# Shaping a minibinder for the chaperone TorD

How does a small protein hold on to a surface where oily and charged groups lie side by side? This mostly helical site on the chaperone TorD from Aeromonas salmonicida mixes aromatic rings and aliphatic side chains with acids and bases. A binder has to cover nonpolar surface without leaving polar groups cut off from both water and a partner.

Target sequence: MQEFLATSERRAELYWWFATLFSAELSDKQIAEYDSYDVRSFLKSLSTLDPMRPAVTELNEAIARLLVRDERATALAADFKGLFLADTAVQPYESAHLDASSLGRMQQRLVRLAIDVSAKYPQPVDHLGVELDLMGNLIIRAAEAPSADQREQWLGEQEAVLHGHLLAWFPHFEVACRAADPFGFYGASARLLGVFLTMDANYLSLVKPASSAD

Starting minibinder, 63 residues: MLSRAERLKLRLRARAGLISPEEFRDHEQFIDALAALAAVPPDETPPMRFLAKIARRHGYKYR

Folding the sequences together gives this model.
Amino acid sequence: MQEFLATSERRAELYWWFATLFSAELSDKQIAEYDSYDVRSFLKSLSTLDPMRPAVTELNEAIARLLVRDERATALAADFKGLFLADTAVQPYESAHLDASSLGRMQQRLVRLAIDVSAKYPQPVDHLGVELDLMGNLIIRAAEAPSADQREQWLGEQEAVLHGHLLAWFPHFEVACRAADPFGFYGASARLLGVFLTMDANYLSLVKPASSAD
Amino acid sequence: MLSRAERLKLRLRARAGLISPEEFRDHEQFIDALAALAAVPPDETPPMRFLAKIARRHGYKYR
């Protein structure tokens, strides 16, 4: 039980980190954090995982360029705007990569779960950042569930969002983001997120009890 | 950390050929890394200080 909470916190923290990266521009103070011992140690720990190492290497190279970039906060904000906000941008919304029903399906899910993200996210609810943050929420709900039945319910909601939303469109977004990002910070971040989603999907399939169809 | 039963599921998938030996190793590494990070309280090591900062910015309150 205590181990499940701690493991769940580590998963949720990673989802929230990626939600931070894709939801809004980074301030200069946030960029400076990537020069800290804490962040360098964090990225080094991820690089010990074979499947993550190439993506972490790419990201570290982009961070090194970013930290010494002229007017780095303004320049990275321009990258964010050009990649994600411009009319010709890579659209960080499920409906842009899958189909128009995606927004309605996310809206209905949030209503059913009684989750209101509008104070935190001004974007439509099928935005990458919203779907990532929702995973963090559902992970903690499972970890804090008072019964095994409620834990199974929240694990089932995690599988539904991860497979029915995030993984349904993120691979297509990742390819587009990497192709469109000339500087490479967001492209490398998207690559790493893709690896993480795959690893977490396997983890989730191991901890969730078999469905009634099995 | 995964239970014995959950780790056995992963091994059985590898034995059945549903995942390659490389995939098995990658997934096992990830599971072990989560367990290792989970053994450390927030704010005690450099990686955990960063992750805890992120979580707090998202409104999460540790016990």

Nothing here is measured in a lab: the structures come from a predictive model, and each effect is judged from the computed interface. Every round makes substitutions in the parent sequence, meaning the best design so far.

## Round 1: R13Q, Q29E and Y62R

Are R13Q, Q29E and Y62R together deleterious to binding of TorD?

Prediction: Yes, strongly deleterious. Binder Gln13 loses the hydrogen bond that arginine makes to target Ser205. Binder Glu29 trades hydrogen bonding with target Asp50 for a like charge beside it. Binder Arg62 forms a salt bridge with target Glu13 but sits near the target's positive Arg10. Any of these could contribute, and the parent sequence stays.

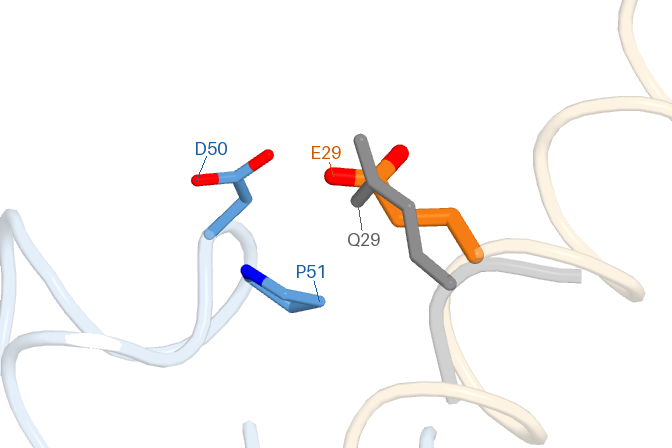
Q29E beside target Asp50 and Pro51, with the old binder laid onto the new pose; in close-ups the old side chain is gray, the new one orange and target residues blue. Each close-up shows one of several predicted models, with close polar atoms joined by dashes; the text counts only contacts that most of the models share.

## Round 2: F30L

Which direction does binding move with F30L?

Prediction: Sharply downward. Phe30, on the binder's second helix, nestles among target Met52, Phe196, Met199, Asp200 and Tyr203. Leucine reaches only Met199, which suggests that this hollow needs the size and shape of the ring as well as its oiliness. Phenylalanine stays.

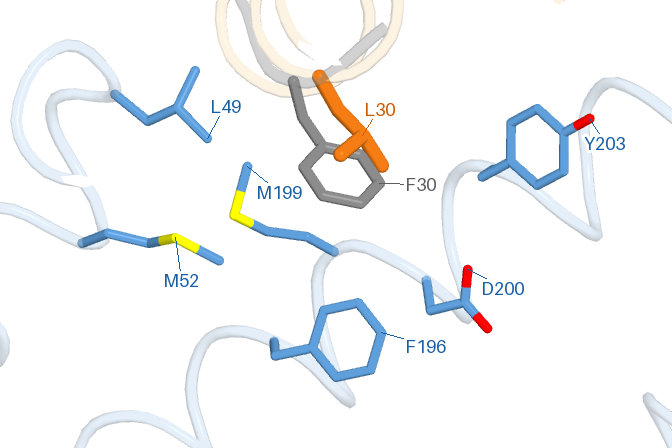
F30L among target Leu49, Met52, Phe196, Met199, Asp200 and Tyr203.

## Round 3: L34M and Y62N

Which direction does the affinity for TorD move with L34M and Y62N?

Prediction: Far downward. On the binder's second helix, Met34 leaves target Thr7 and reaches Met199 and Asp200. In the binder's tail, Asn62 keeps a hydrogen bond to target Glu13 but no longer lies against Glu9. The missing ring or methionine's greater flexibility may be the cost, and neither substitution is kept.

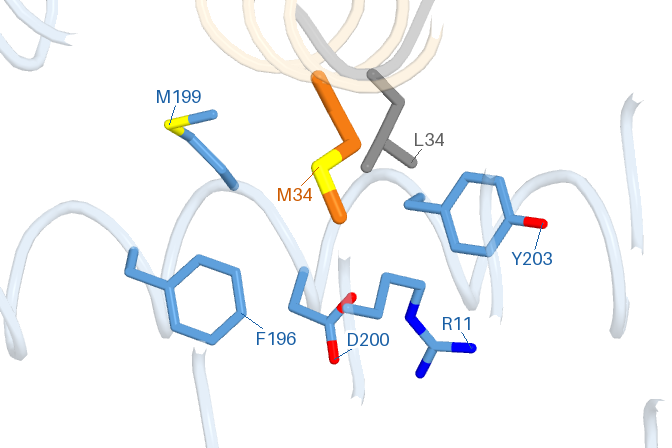
L34M near target Arg11, Met199, Asp200 and Tyr203, with the old binder laid onto the new pose.

## Round 4: R13Q and Y62R

Are R13Q and Y62R deleterious to binding of the target?

Prediction: Yes, severely. Binder Gln13 only grazes target Ser205 and Leu206, without the former hydrogen bond, and binder Arg62 again meets both target Glu13 and Arg10. The pair is discarded. It shows that a large loss does not require Q29E, though the effects at positions 13 and 62 remain entangled.

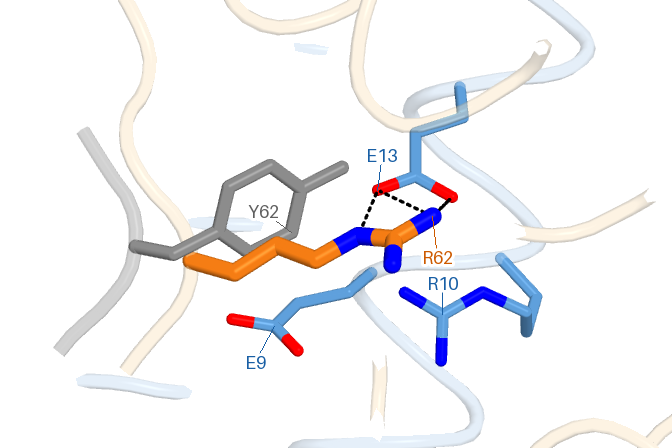
Y62R beside target Glu9, Arg10 and Glu13.

## Round 5: H27I, F30N and H58Y

Which direction does binding move with H27I, F30N and H58Y?

Prediction: Steeply downward. In the parent sequence, His27 and Phe30 lie against the target helix bearing Met199, while binder His58 hydrogen-bonds to target Trp16, Thr20, Lys120 and Asp133. The variant cannot be placed reliably, so its contacts are unknown. Losing the Phe30 ring is a plausible cause, given round 2. The parent sequence stands.

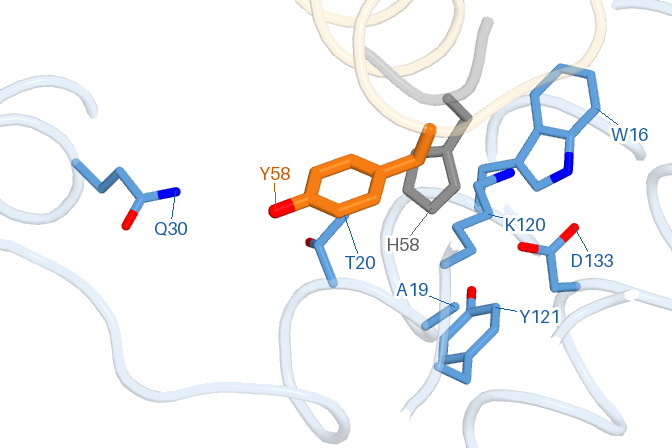
H58Y near target Trp16, Thr20, Lys120 and Asp133.

## Round 6: A38E, Y60W and Y62R

Which way does affinity for the target go with A38E, Y60W and Y62R?

Prediction: Far downward. The binder's small Ala38 normally fits against target Ala6 and Thr7, and its Tyr60 and Tyr62 hydrogen-bond to target Glu9 and Glu13, respectively. Added bulk or charge might disturb these fits, but the new complex is too uncertain to show how. All three are dropped.

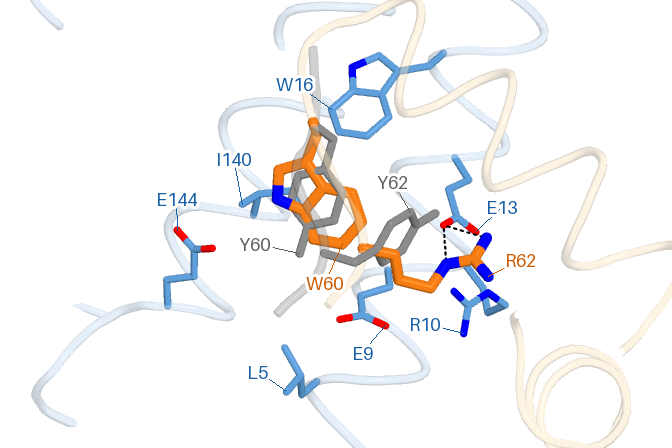
Y60W and Y62R near target Glu9, Arg10, Glu13, Trp16 and Ile140.

## Round 7: H27Q, E28L and H58F

Are H27Q, E28L and H58F deleterious to binding of TorD?

Prediction: No; they are advantageous. On the binder's third helix, Phe58 replaces histidine's hydrogen bonds with packing against target Trp16, Ala19, Thr20 and Asp133. Binder Gln27 keeps target Asn202 but leaves Met199, and position 28 makes no lasting contact before or after. Nonpolar burial at 58 may help, although no substitution is isolated. All three enter the parent sequence.

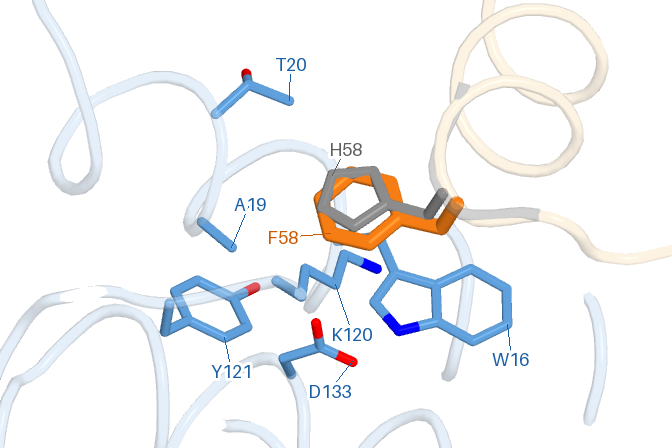
H58F among target Trp16, Ala19, Thr20, Lys120 and Asp133.

## Round 8: K9Y, F30M and F58D

Which direction does binding move with K9Y, F30M and F58D?

Prediction: Sharply downward. The binder gives up Lys9, which hydrogen-bonds to the target backbone at Leu206 and Lys208, along with the packed rings at 30 and 58. Aspartate at 58 might also repel target Asp133, but no trustworthy arrangement emerges to support that idea. Nothing carries forward.

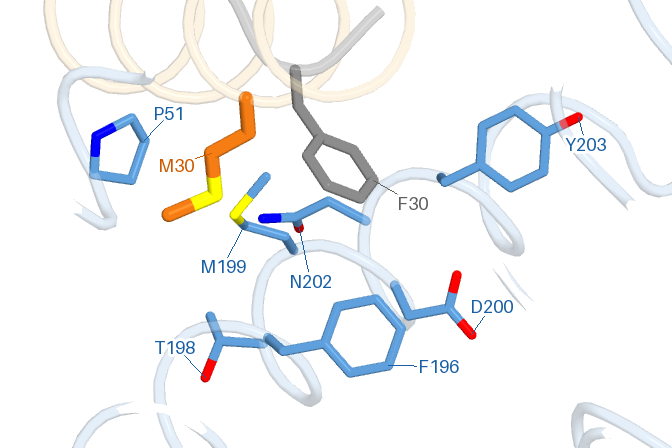
F30M near target Phe196, Met199, Asp200 and Tyr203.

## Round 9: A33G and F58H

Which direction does the affinity for TorD move with A33G and F58H?

Prediction: Downward. Binder Gly33 lacks the methyl group that touches target Leu49, and glycine tends to loosen a helix. Binder His58 recovers its hydrogen bonds but loses phenylalanine's contact with target Ala19. Either change could be responsible, and both are set aside.

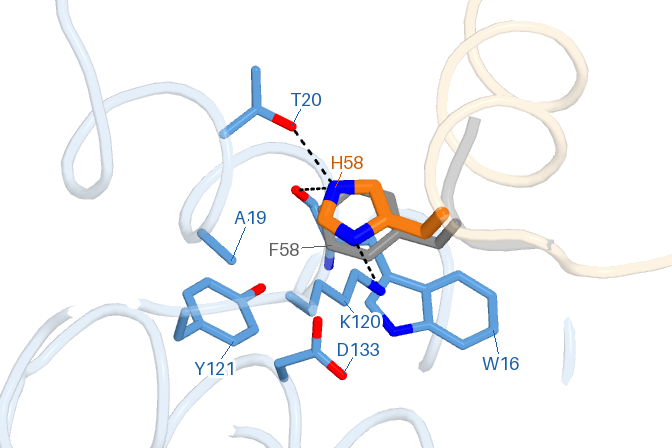
F58H beside target Trp16, Ala19, Thr20, Lys120 and Asp133.

## Round 10: A52R and F58H

Are A52R and F58H deleterious to binding of the target?

Prediction: Yes, deleterious. Binder position 52, on the third helix, has no steady partner as alanine or arginine. His58 restores its polar network, while binder Phe30 slips away from target Phe196 and Asp200. Histidine is common to this loss and the previous one, but each time it has company. The parent sequence is unchanged.

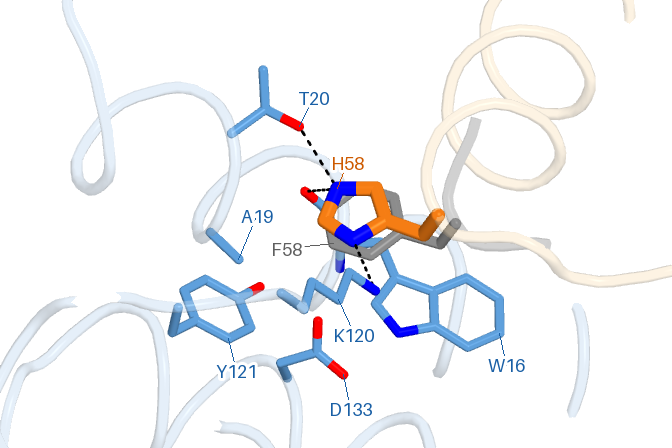
F58H with target Trp16, Thr20, Lys120, Tyr121 and Asp133.

## Round 11: E6H, D26Y and I54K

Which way does binding go with E6H, D26Y and I54K?

Prediction: Far downward. Binder His6 retains contact with target Leu206 and Val207, and binder Tyr26 removes a like charge near target Asp50. Binder Lys54, however, abandons isoleucine's place against target Trp16 and Trp17 for a salt bridge with Glu33, close to the target's Lys29. The binder shifts, and its Pro46 loses contacts. Uncovering the tryptophans seems the likeliest cause, and the set is rejected.

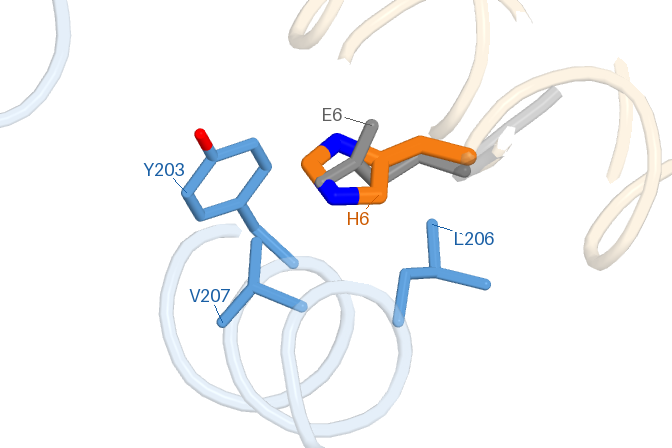
E6H beside target Tyr203, Leu206 and Val207.

## Round 12: Q27L and R57Q

Which direction does the affinity for the target move with Q27L and R57Q?

Prediction: Slightly upward. Binder Leu27 keeps target Asn202 and adds Tyr203 and Leu206, suitable neighbours for an oily side chain. Binder Gln57 only brushes target Thr20 and Lys120, whereas arginine rests on Thr20. Binder Arg4 also settles against target Glu3 and Phe4. The leucine's packing may explain the gain, but the substitutions are tested, and kept, as a pair.

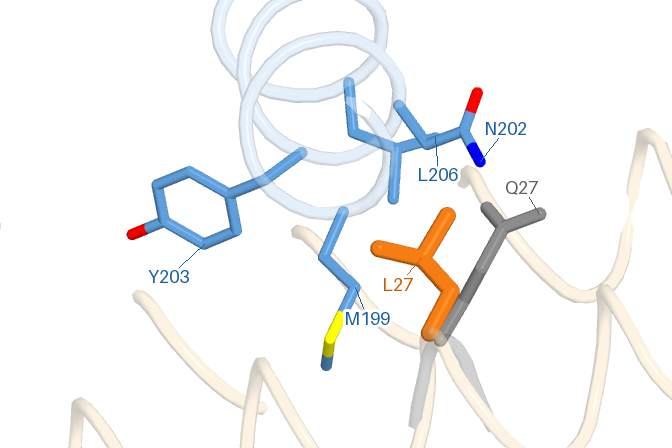
Q27L among target Met199, Asn202, Tyr203 and Leu206.

## Round 13: P47T

Is P47T deleterious to binding of TorD?

Prediction: No; it is slightly advantageous. Near the start of the binder's third helix, proline leans on target Ser41 and Phe42. Threonine still touches Phe42 and hydrogen-bonds to the backbone of both residues. Proline cannot donate a hydrogen bond, so that new ability probably accounts for the benefit. Thr47 joins the parent sequence.

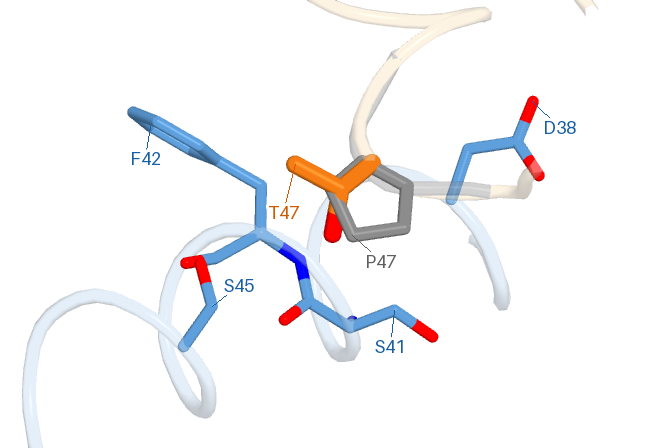
P47T beside target Asp38, Ser41, Phe42 and Ser45.

## Round 14: R4E and F58H

Which direction does binding move with R4E and F58H?

Prediction: Nowhere; it stays about flat. On the binder's first helix, Glu4 keeps the backbone hydrogen bond to target Glu3 but loses Phe4. Binder His58 again forms its polar network. Unless R4E masks a cost, histidine serves about as well as phenylalanine here, which cautions against blaming it alone for rounds 9 and 10. Neither change is adopted.

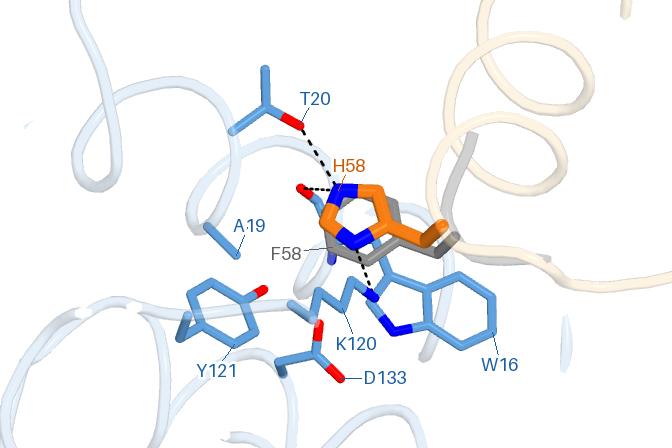
F58H near target Trp16, Ala19, Thr20, Lys120 and Asp133.

## Round 15: F58R

Which direction does the affinity for TorD move with F58R?

Prediction: Nowhere; it essentially stays put. Binder Arg58 still lies against target Trp16 and Lys120 and forms a salt bridge with Asp133. That attraction may offset the like charge of Lys120 and the lost packing on target Ala19 and Thr20. The parent sequence keeps phenylalanine.

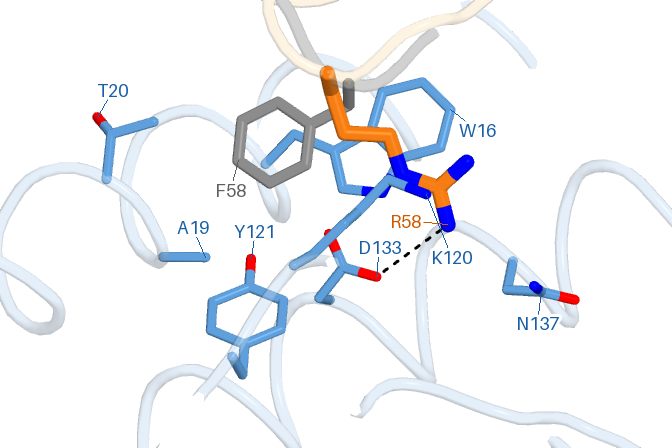
F58R among target Trp16, Lys120, Asp133 and Asn137.

## Round 16: F58L

Is F58L deleterious to binding of the target?

Prediction: No, it is roughly neutral. Binder Leu58 loses target Ala19 and Asp133 but still touches Trp16 and Thr20, and its backbone hydrogen-bonds to target Lys120. A ring appears unnecessary here, in contrast to the same substitution at position 30. The parent sequence stays as it is.

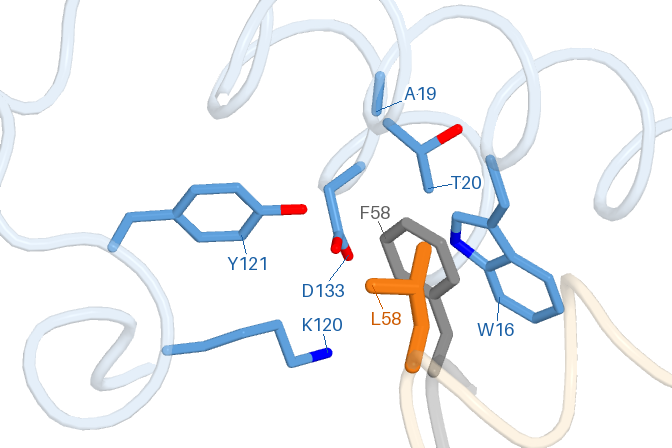
F58L beside target Trp16, Ala19, Thr20 and Lys120.

## Which design comes out best?

The best design carries H27L, E28L, P47T, R57Q and H58F, accumulated in rounds 7, 12 and 13. It is predicted to be far better than the start, with a confidently modelled interface.

Final sequence: MLSRAERLKLRLRARAGLISPEEFRDLLQFIDALAALAAVPPDETPTMRFLAKIARQFGYKYR

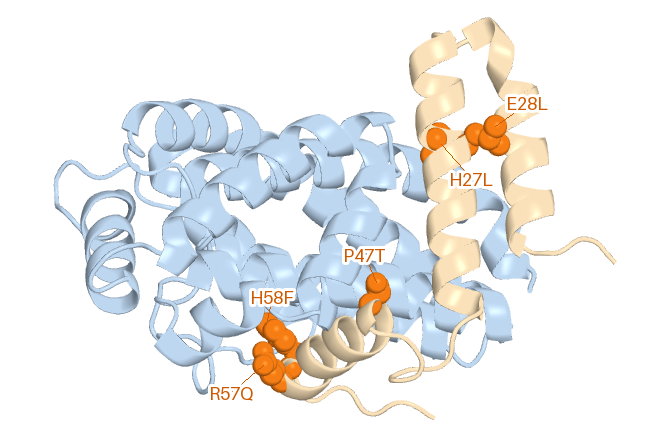
The final complex, with the target pale blue, the binder pale orange and side chains that differ from the start as orange spheres.

## What does TorD want from a binder?

On the binder's second helix, the predictions favor phenylalanine at 30, set against target Phe196, Met199 and Tyr203. This is the clearest requirement, since even leucine is very costly. Leucines at binder positions 27 and 34 extend the nonpolar patch around target Tyr203, though their support comes from combined substitutions. The first helix covers target Leu206, using different residues in the starting and final models, so its exact placement is less certain.

On the third helix, the predictions slightly favor threonine at 47, which can hydrogen-bond to the target backbone. The best design retains hydrophobic Phe50, Leu51 and Ile54 over target Trp16, Trp17 and Phe42, flanked by salt bridges from binder Arg49 and Lys53 to target Asp38 and Glu33. Binder position 58 is permissive: phenylalanine, leucine, arginine and, in one setting, histidine fare alike, and all touch target Trp16. In the binder's tail, Tyr60 and Tyr62 combine ring packing with hydrogen bonds to target Glu9 and Glu13.

Above all, the predictions argue against giving up the ring at binder position 30. With less certainty, because the substitutions come in groups, they also discourage a charge at 54, glycine at 33, replacing Tyr62, and placing acids beside target Asp50 or Asp133. A new salt bridge is no assurance of better predicted binding when it comes with lost packing or a like charge nearby.